# Interface variants of a nanobody modelled against a HigA antidote protein

The target was a bacterial addiction module antidote protein of the HigA family.

Target sequence: MIRVPTHREPTHPGEMLLEEFLQPMDITQRELAAAIHVPYQRINELVNKKRGVTPSTALRLARFFGVSADFWLNLQMRWDLFKAE

Starting nanobody, numbered sequentially along the chain: EVQLVESGGGLVQPGGSLRLSCAASGRPVRDIFMAWYRQAPGKGRELVAGIYGEGFTKYADSVKGRFTISRDNAKNTLYLQMNSLRPEDTAVYYCVAYVPIADPYHPFKVTKIQYWGQGTLVTVSS

Co-folded model of the target and the binder:
Amino acid sequence: MIRVPTHREPTHPGEMLLEEFLQPMDITQRELAAAIHVPYQRINELVNKKRGVTPSTALRLARFFGVSADFWLNLQMRWDLFKAE
Amino acid sequence: EVQLVESGGGLVQPGGSLRLSCAASGRPVRDIFMAWYRQAPGKGRELVAGIYGEGFTKYADSVKGRFTISRDNAKNTLYLQMNSLRPEDTAVYYCVAYVPIADPYHPFKVTKIQYWGQGTLVTVSS
């Protein structure tokens, strides 16, 4: 029996970061990376869905954007569950 | 819900100073991101200055060294101190608050993340 995917891909934390935070606030990826003290490549890979958010990154994003670390980690958890199914 | 009311605009001579205020209600200013945007006649809105988490502030190149963004948590108010004003600073200045709706049980839902004031006019002219 061939399994057919039947549900939509959830929003990746990097997509959320780019489209709902960086773009509306006019913050570049380089500015964010500098402000939260991570390498630019880490932010770029996150935005391009090549990297997930870790608890450390979630805490840094939470401090910078004023949302909880749980917001970012729940996005990552839903993404990981979808990919494991 | 956040409401923002700007004040402090007016007519000022080149080289003068003004201090804009943005009184916020609904959320403590220490818990939200805030910025000043401006819109000159016939132009789009542009970022002037923003204040974000971890003490990060950002300024447009055209205002660096002349403008200072700050906030007073006790008064729940955002400020823009504008010094050495130039005719090209003439614009309607808007206060913006970014308030992401963070609910751990709805991690993919974004309800409303920004609020805009009504604007205050700054005119720099002889």

All structures and binding changes described here came from computational predictions of the interface, not from measurements.

## CDR3 and the CDR2 backbone

The binder change P107V, in CDR3, left predicted binding where it was. Proline had rested against target N74, whereas valine lay against neighbouring L75. The starting design remained the parent sequence, meaning the best design so far and the basis for the next variant.

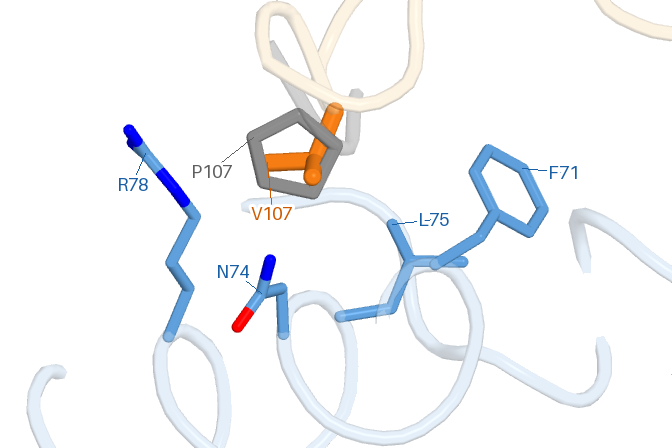
P107V is shown with the old side chain in gray, the new one in orange, and target F71, N74, L75 and R78 in blue. In every panel, a dashed line is a polar contact in that particular model; the description keeps to bonds found in a majority of the models.

In this model, V110A appeared to leave the binder no better or worse at binding. The CDR3 valine had touched target M16 and E20, while the shorter alanine made no stable contact, suggesting that those interactions contributed little. The change was not kept.

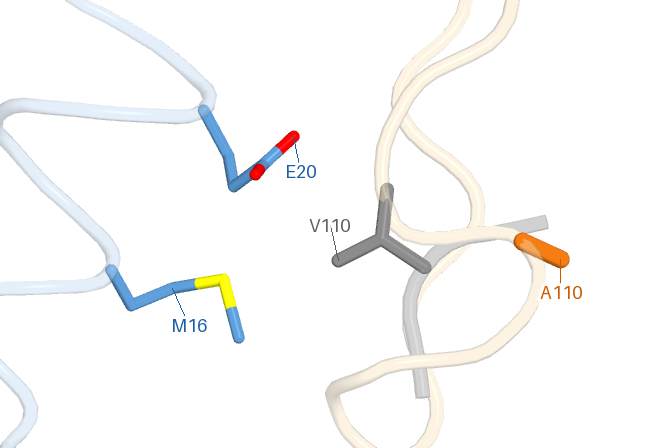
V110A is shown beside target M16 and E20.

Benchmarked against the parent sequence, the CDR3 variant Y98E ranked lower for predicted binding and was dropped. Tyrosine had covered target P24 and M25 and hydrogen-bonded to the P24 backbone, whereas glutamate only grazed M25. Among other shifts, binder Y37 lost its hydrogen bond to target D26, and binder K112 gained one to the target E20 backbone. A carboxylate probably suited this nonpolar patch poorly, and it could not replace tyrosine as a hydrogen-bond donor.

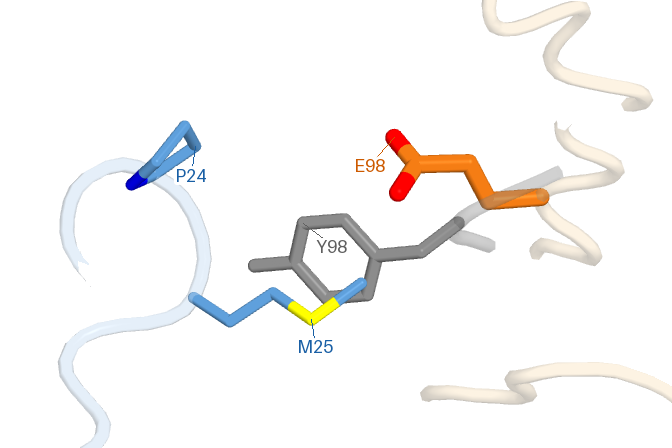
Y98E is shown with target P24 and M25.

The CDR2 variant G53M matched the parent sequence in computed affinity. Glycine had formed a backbone-to-backbone hydrogen bond with target F64, which methionine exchanged for packing against F64, F65 and G66. The gain and loss may have cancelled, and glycine stayed.

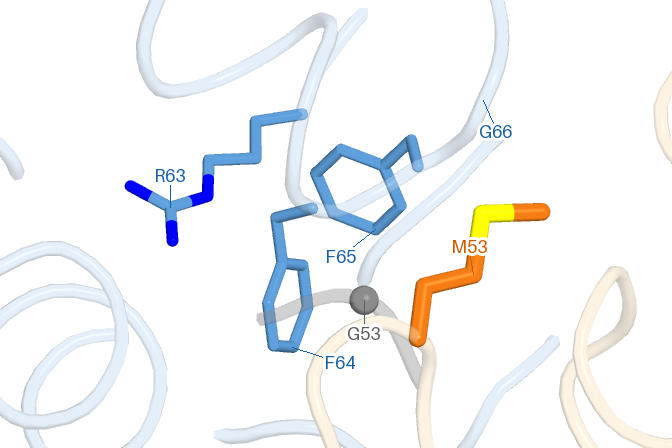
G53M is shown alongside target R63, F64, F65 and G66.

The outcome of P100R, in CDR3, was no real change in predicted binding. Proline had contacted target F21 and V67, while arginine lay against F21 and M25 and hydrogen-bonded to the E20 backbone. Binder Y52 also lost contact with target M25. The new bond brought no net benefit, and proline was retained.

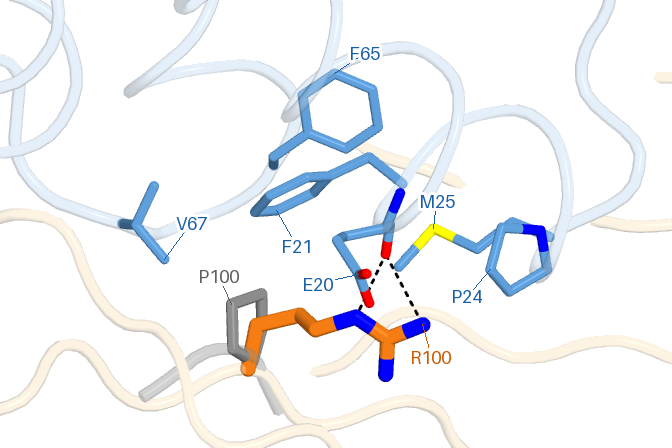
P100R is shown among target E20, F21, M25 and V67.

With F108Y in place in CDR3, the binder appeared to match the parent sequence in the model. Tyrosine preserved the ring's contact with target R78, added a hydrogen bond to it and reached L75, while binder Y98 gained a hydrogen bond to the target E20 backbone. These added contacts did not explain the flat result, and the change was set aside.

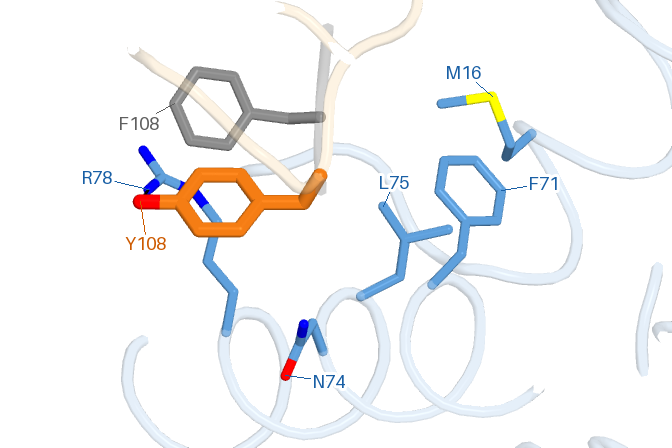
F108Y is shown with target M16, F71, N74, L75 and R78.

When E54D in CDR2 was paired with P107V, predicted binding stayed put. Glutamate had leaned on target R63 and F64, but the shorter aspartate scarcely reached R63. Valine met target L75 and R78 instead of N74, and binder Y52 lost contact with target M25. Neither change was carried forward.

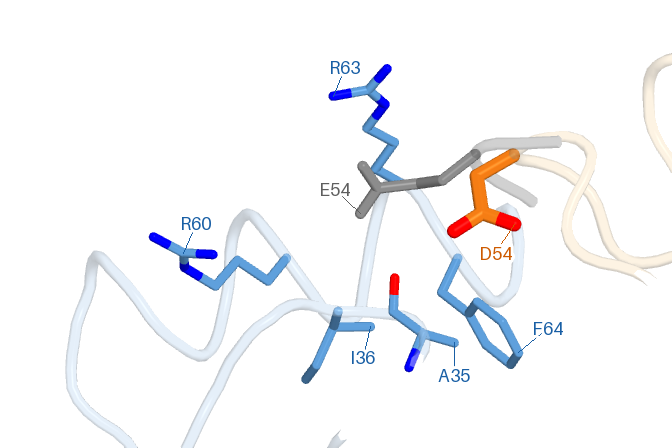
E54D is shown near target A35, I36, R60, R63 and F64.

G53Q appeared to make the modelled binder neither stronger nor weaker. Glutamine touched target F64 but lacked glycine's backbone hydrogen bond, and binder Y52 and E54 lost their respective contacts with target M25 and R63. The site seemed to accept a longer side chain without profiting from it, and the parent sequence stood.

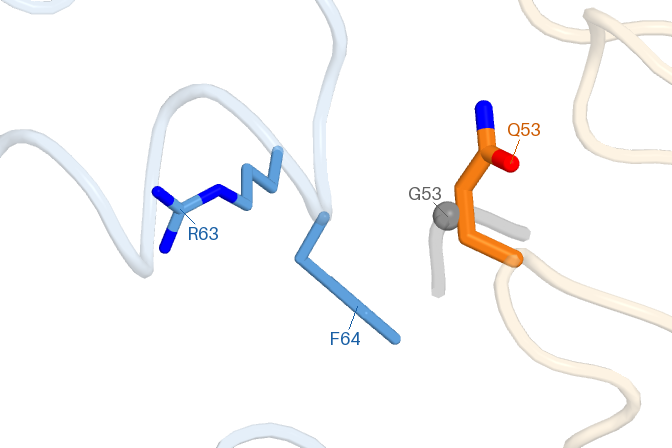
G53Q is shown next to target R63 and F64.

Compared with the parent sequence, P107L ranked equally for predicted binding and was not adopted. Where proline had sat against target N74, leucine only brushed target V4 and N74. Together with the valine variants, this suggested that position 107 bore little of the interaction.

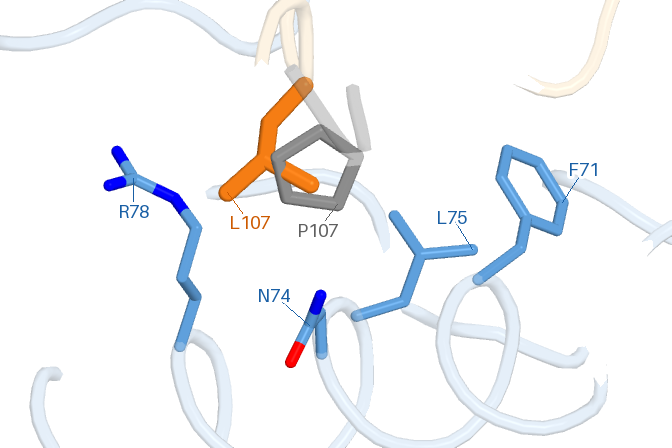
P107L is shown with target F71, N74, L75 and R78.

## CDR2 aromatics and the CDR3 contact surface

The variant combining F56W in CDR2 with K112L in CDR3 had higher predicted affinity and became the parent sequence. Tryptophan covered the same target residues as phenylalanine, namely E31, A35 and F64. Lysine had made no lasting contact, whereas leucine settled against target P24 and M25. Either the broader ring or the new nonpolar contact could have helped, but neither change was tested alone.

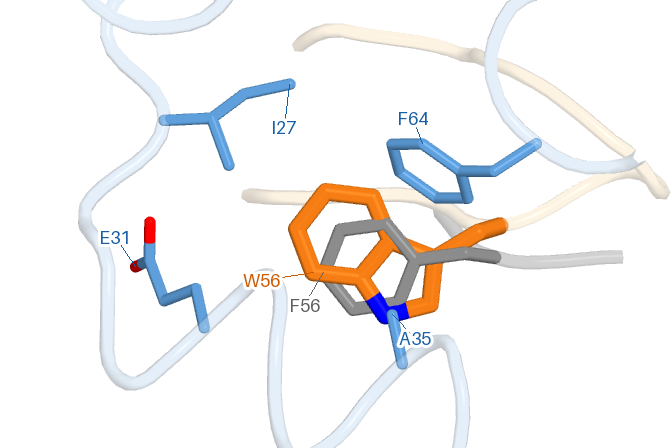
F56W is shown beside target I27, E31, A35 and F64.

The CDR2 change Y52I produced no real shift in computed binding relative to this new parent sequence. Tyrosine had contacted target M25, I27 and F64 and hydrogen-bonded to the M25 backbone, while isoleucine touched only F64 and F65. Binder F33 and E54 also lost contacts, and G53 lost its backbone bond. The contacts did not explain why these losses were tolerated, and tyrosine was kept.

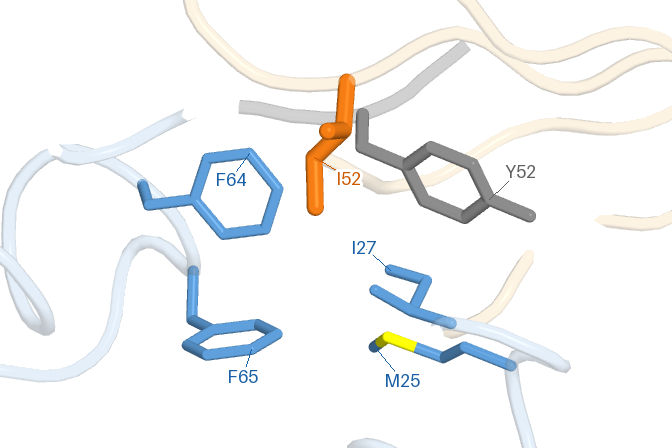
Y52I is shown with target M25, I27, F64 and F65.

Carrying P100V, the binder was predicted to perform on a par with the parent sequence. Proline touched only target V67 in this background, and valine reached both V67 and F21. As with arginine, altered contacts here gave no advantage, so proline remained.

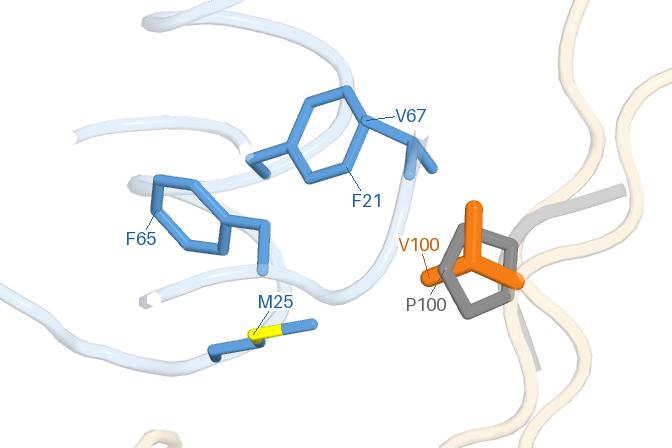
P100V is shown among target F21, M25, F65 and V67.

With W56S, predicted binding went down. Tryptophan had spanned target E31, A35 and F64, but serine made only a glancing contact with A35. Binder Y52 also lost both its packing and its hydrogen bond to target M25. A large ring at position 56 probably covered this surface and supported the nearby tyrosine, and W56 was retained.

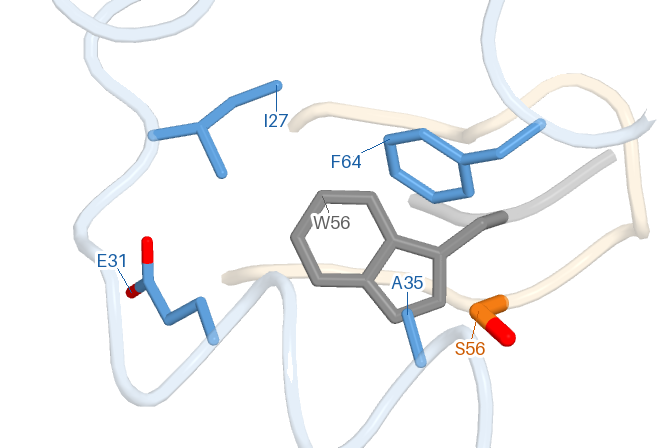
W56S is shown beside target I27, E31, A35 and F64.

In the model, the CDR3 change A102I left the binder better at binding, and it joined the parent sequence. Alanine had touched target V67 and F71 in the starting design but had no consistent contact once F56W and K112L were present. Isoleucine engaged both residues, and binder V110 gained contact with target E20. The larger branched side chain likely filled this hydrophobic patch more fully than a methyl group could.

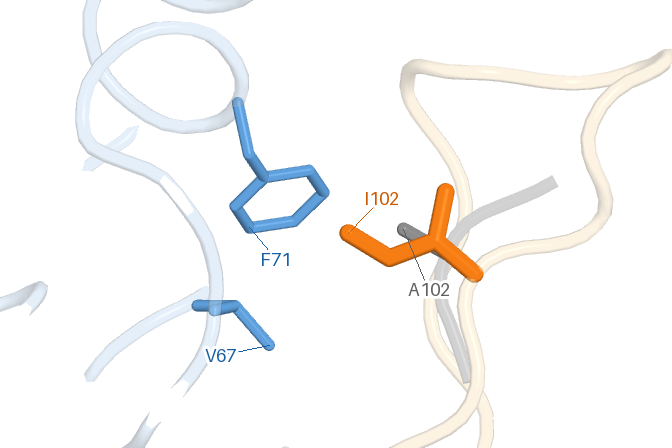
A102I is shown with target V67 and F71.

## CDR2 and CDR1 near target F64 and F65

Benchmarked against the updated parent sequence, G53Q again ranked equally for predicted binding. Glutamine traded the backbone hydrogen bond with target F64 for contacts with R63 and F64, and binder F33 gained contact with target M25. Glycine was retained.

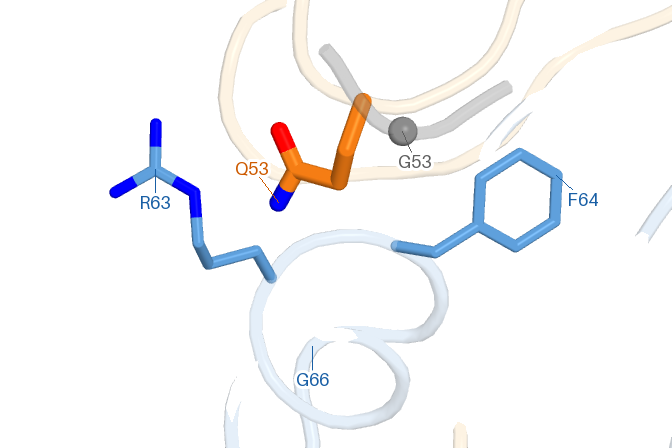
G53Q is shown alongside target R63, F64 and G66.

The CDR1 variant F33D showed a large increase in predicted affinity over the parent sequence and was kept. Phenylalanine had rested on target F65, whereas aspartate lay against M25. Binder P100 and L112 both gained contact with target F21, while binder Y52 lost its hydrogen bond to the M25 backbone and E54 lost contact with target R63. Removing the bulky ring may have let CDR3 sit closer to F21. However, aspartate formed no salt bridge or hydrogen bond with the target, and the contacts did not account for the size of the gain.

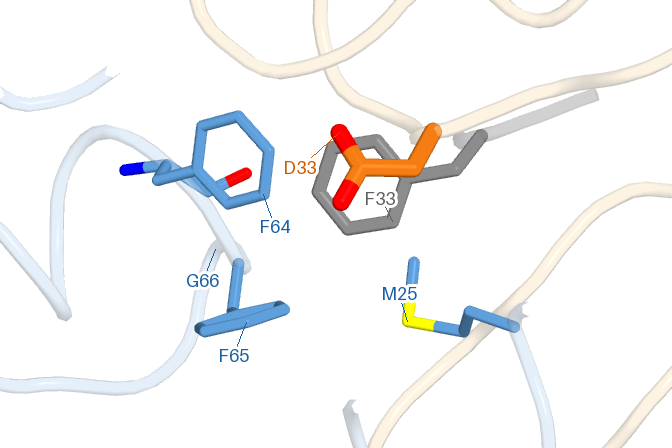
F33D is shown near target M25, F64, F65 and G66.

## The whole interface

The best design overall carried F33D, F56W, A102I and K112L. Its predicted binding was far better than that of the starting design, and its interface was modelled with confidence.

Final sequence: EVQLVESGGGLVQPGGSLRLSCAASGRPVRDIDMAWYRQAPGKGRELVAGIYGEGWTKYADSVKGRFTISRDNAKNTLYLQMNSLRPEDTAVYYCVAYVPIIDPYHPFKVTLIQYWGQGTLVTVSS

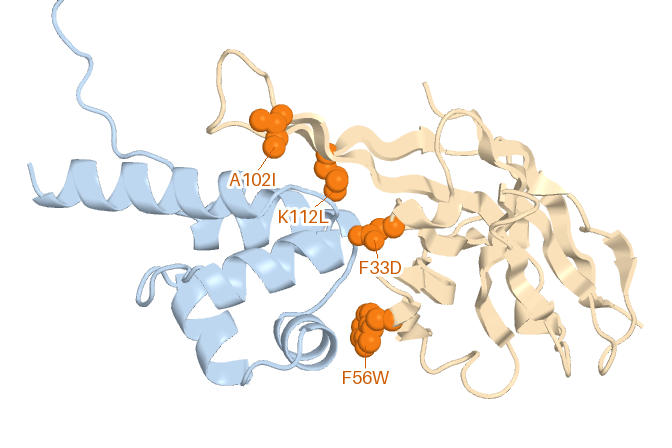
The whole final complex is shown with the target in pale blue, the binder in pale orange, and side chains that differ from the start as orange spheres.

The predictions favored nonpolar coverage of the target's hydrophobic surface. On the binder, this meant a large aromatic at 56 over target A35 and F64, tyrosine at 98 against M25, and isoleucine at 102 against V67 and F71. Leucine at 112, beside target F21 and M25, was favored in combination with W56. At 33, aspartate was strongly preferred to phenylalanine, although whether size or charge mattered was unresolved. Binder Y37 and K58 supplied hydrogen bonds to target D26, and K58 a salt bridge to E31, but neither was varied.

The changes tried at binder positions 52, 53, 54, 100, 107, 108 and 110 made little predicted difference, even when they added hydrogen bonds. The changes to avoid, according to the model, were replacing the ring at 56 with a small polar side chain and the ring at 98 with an acidic one.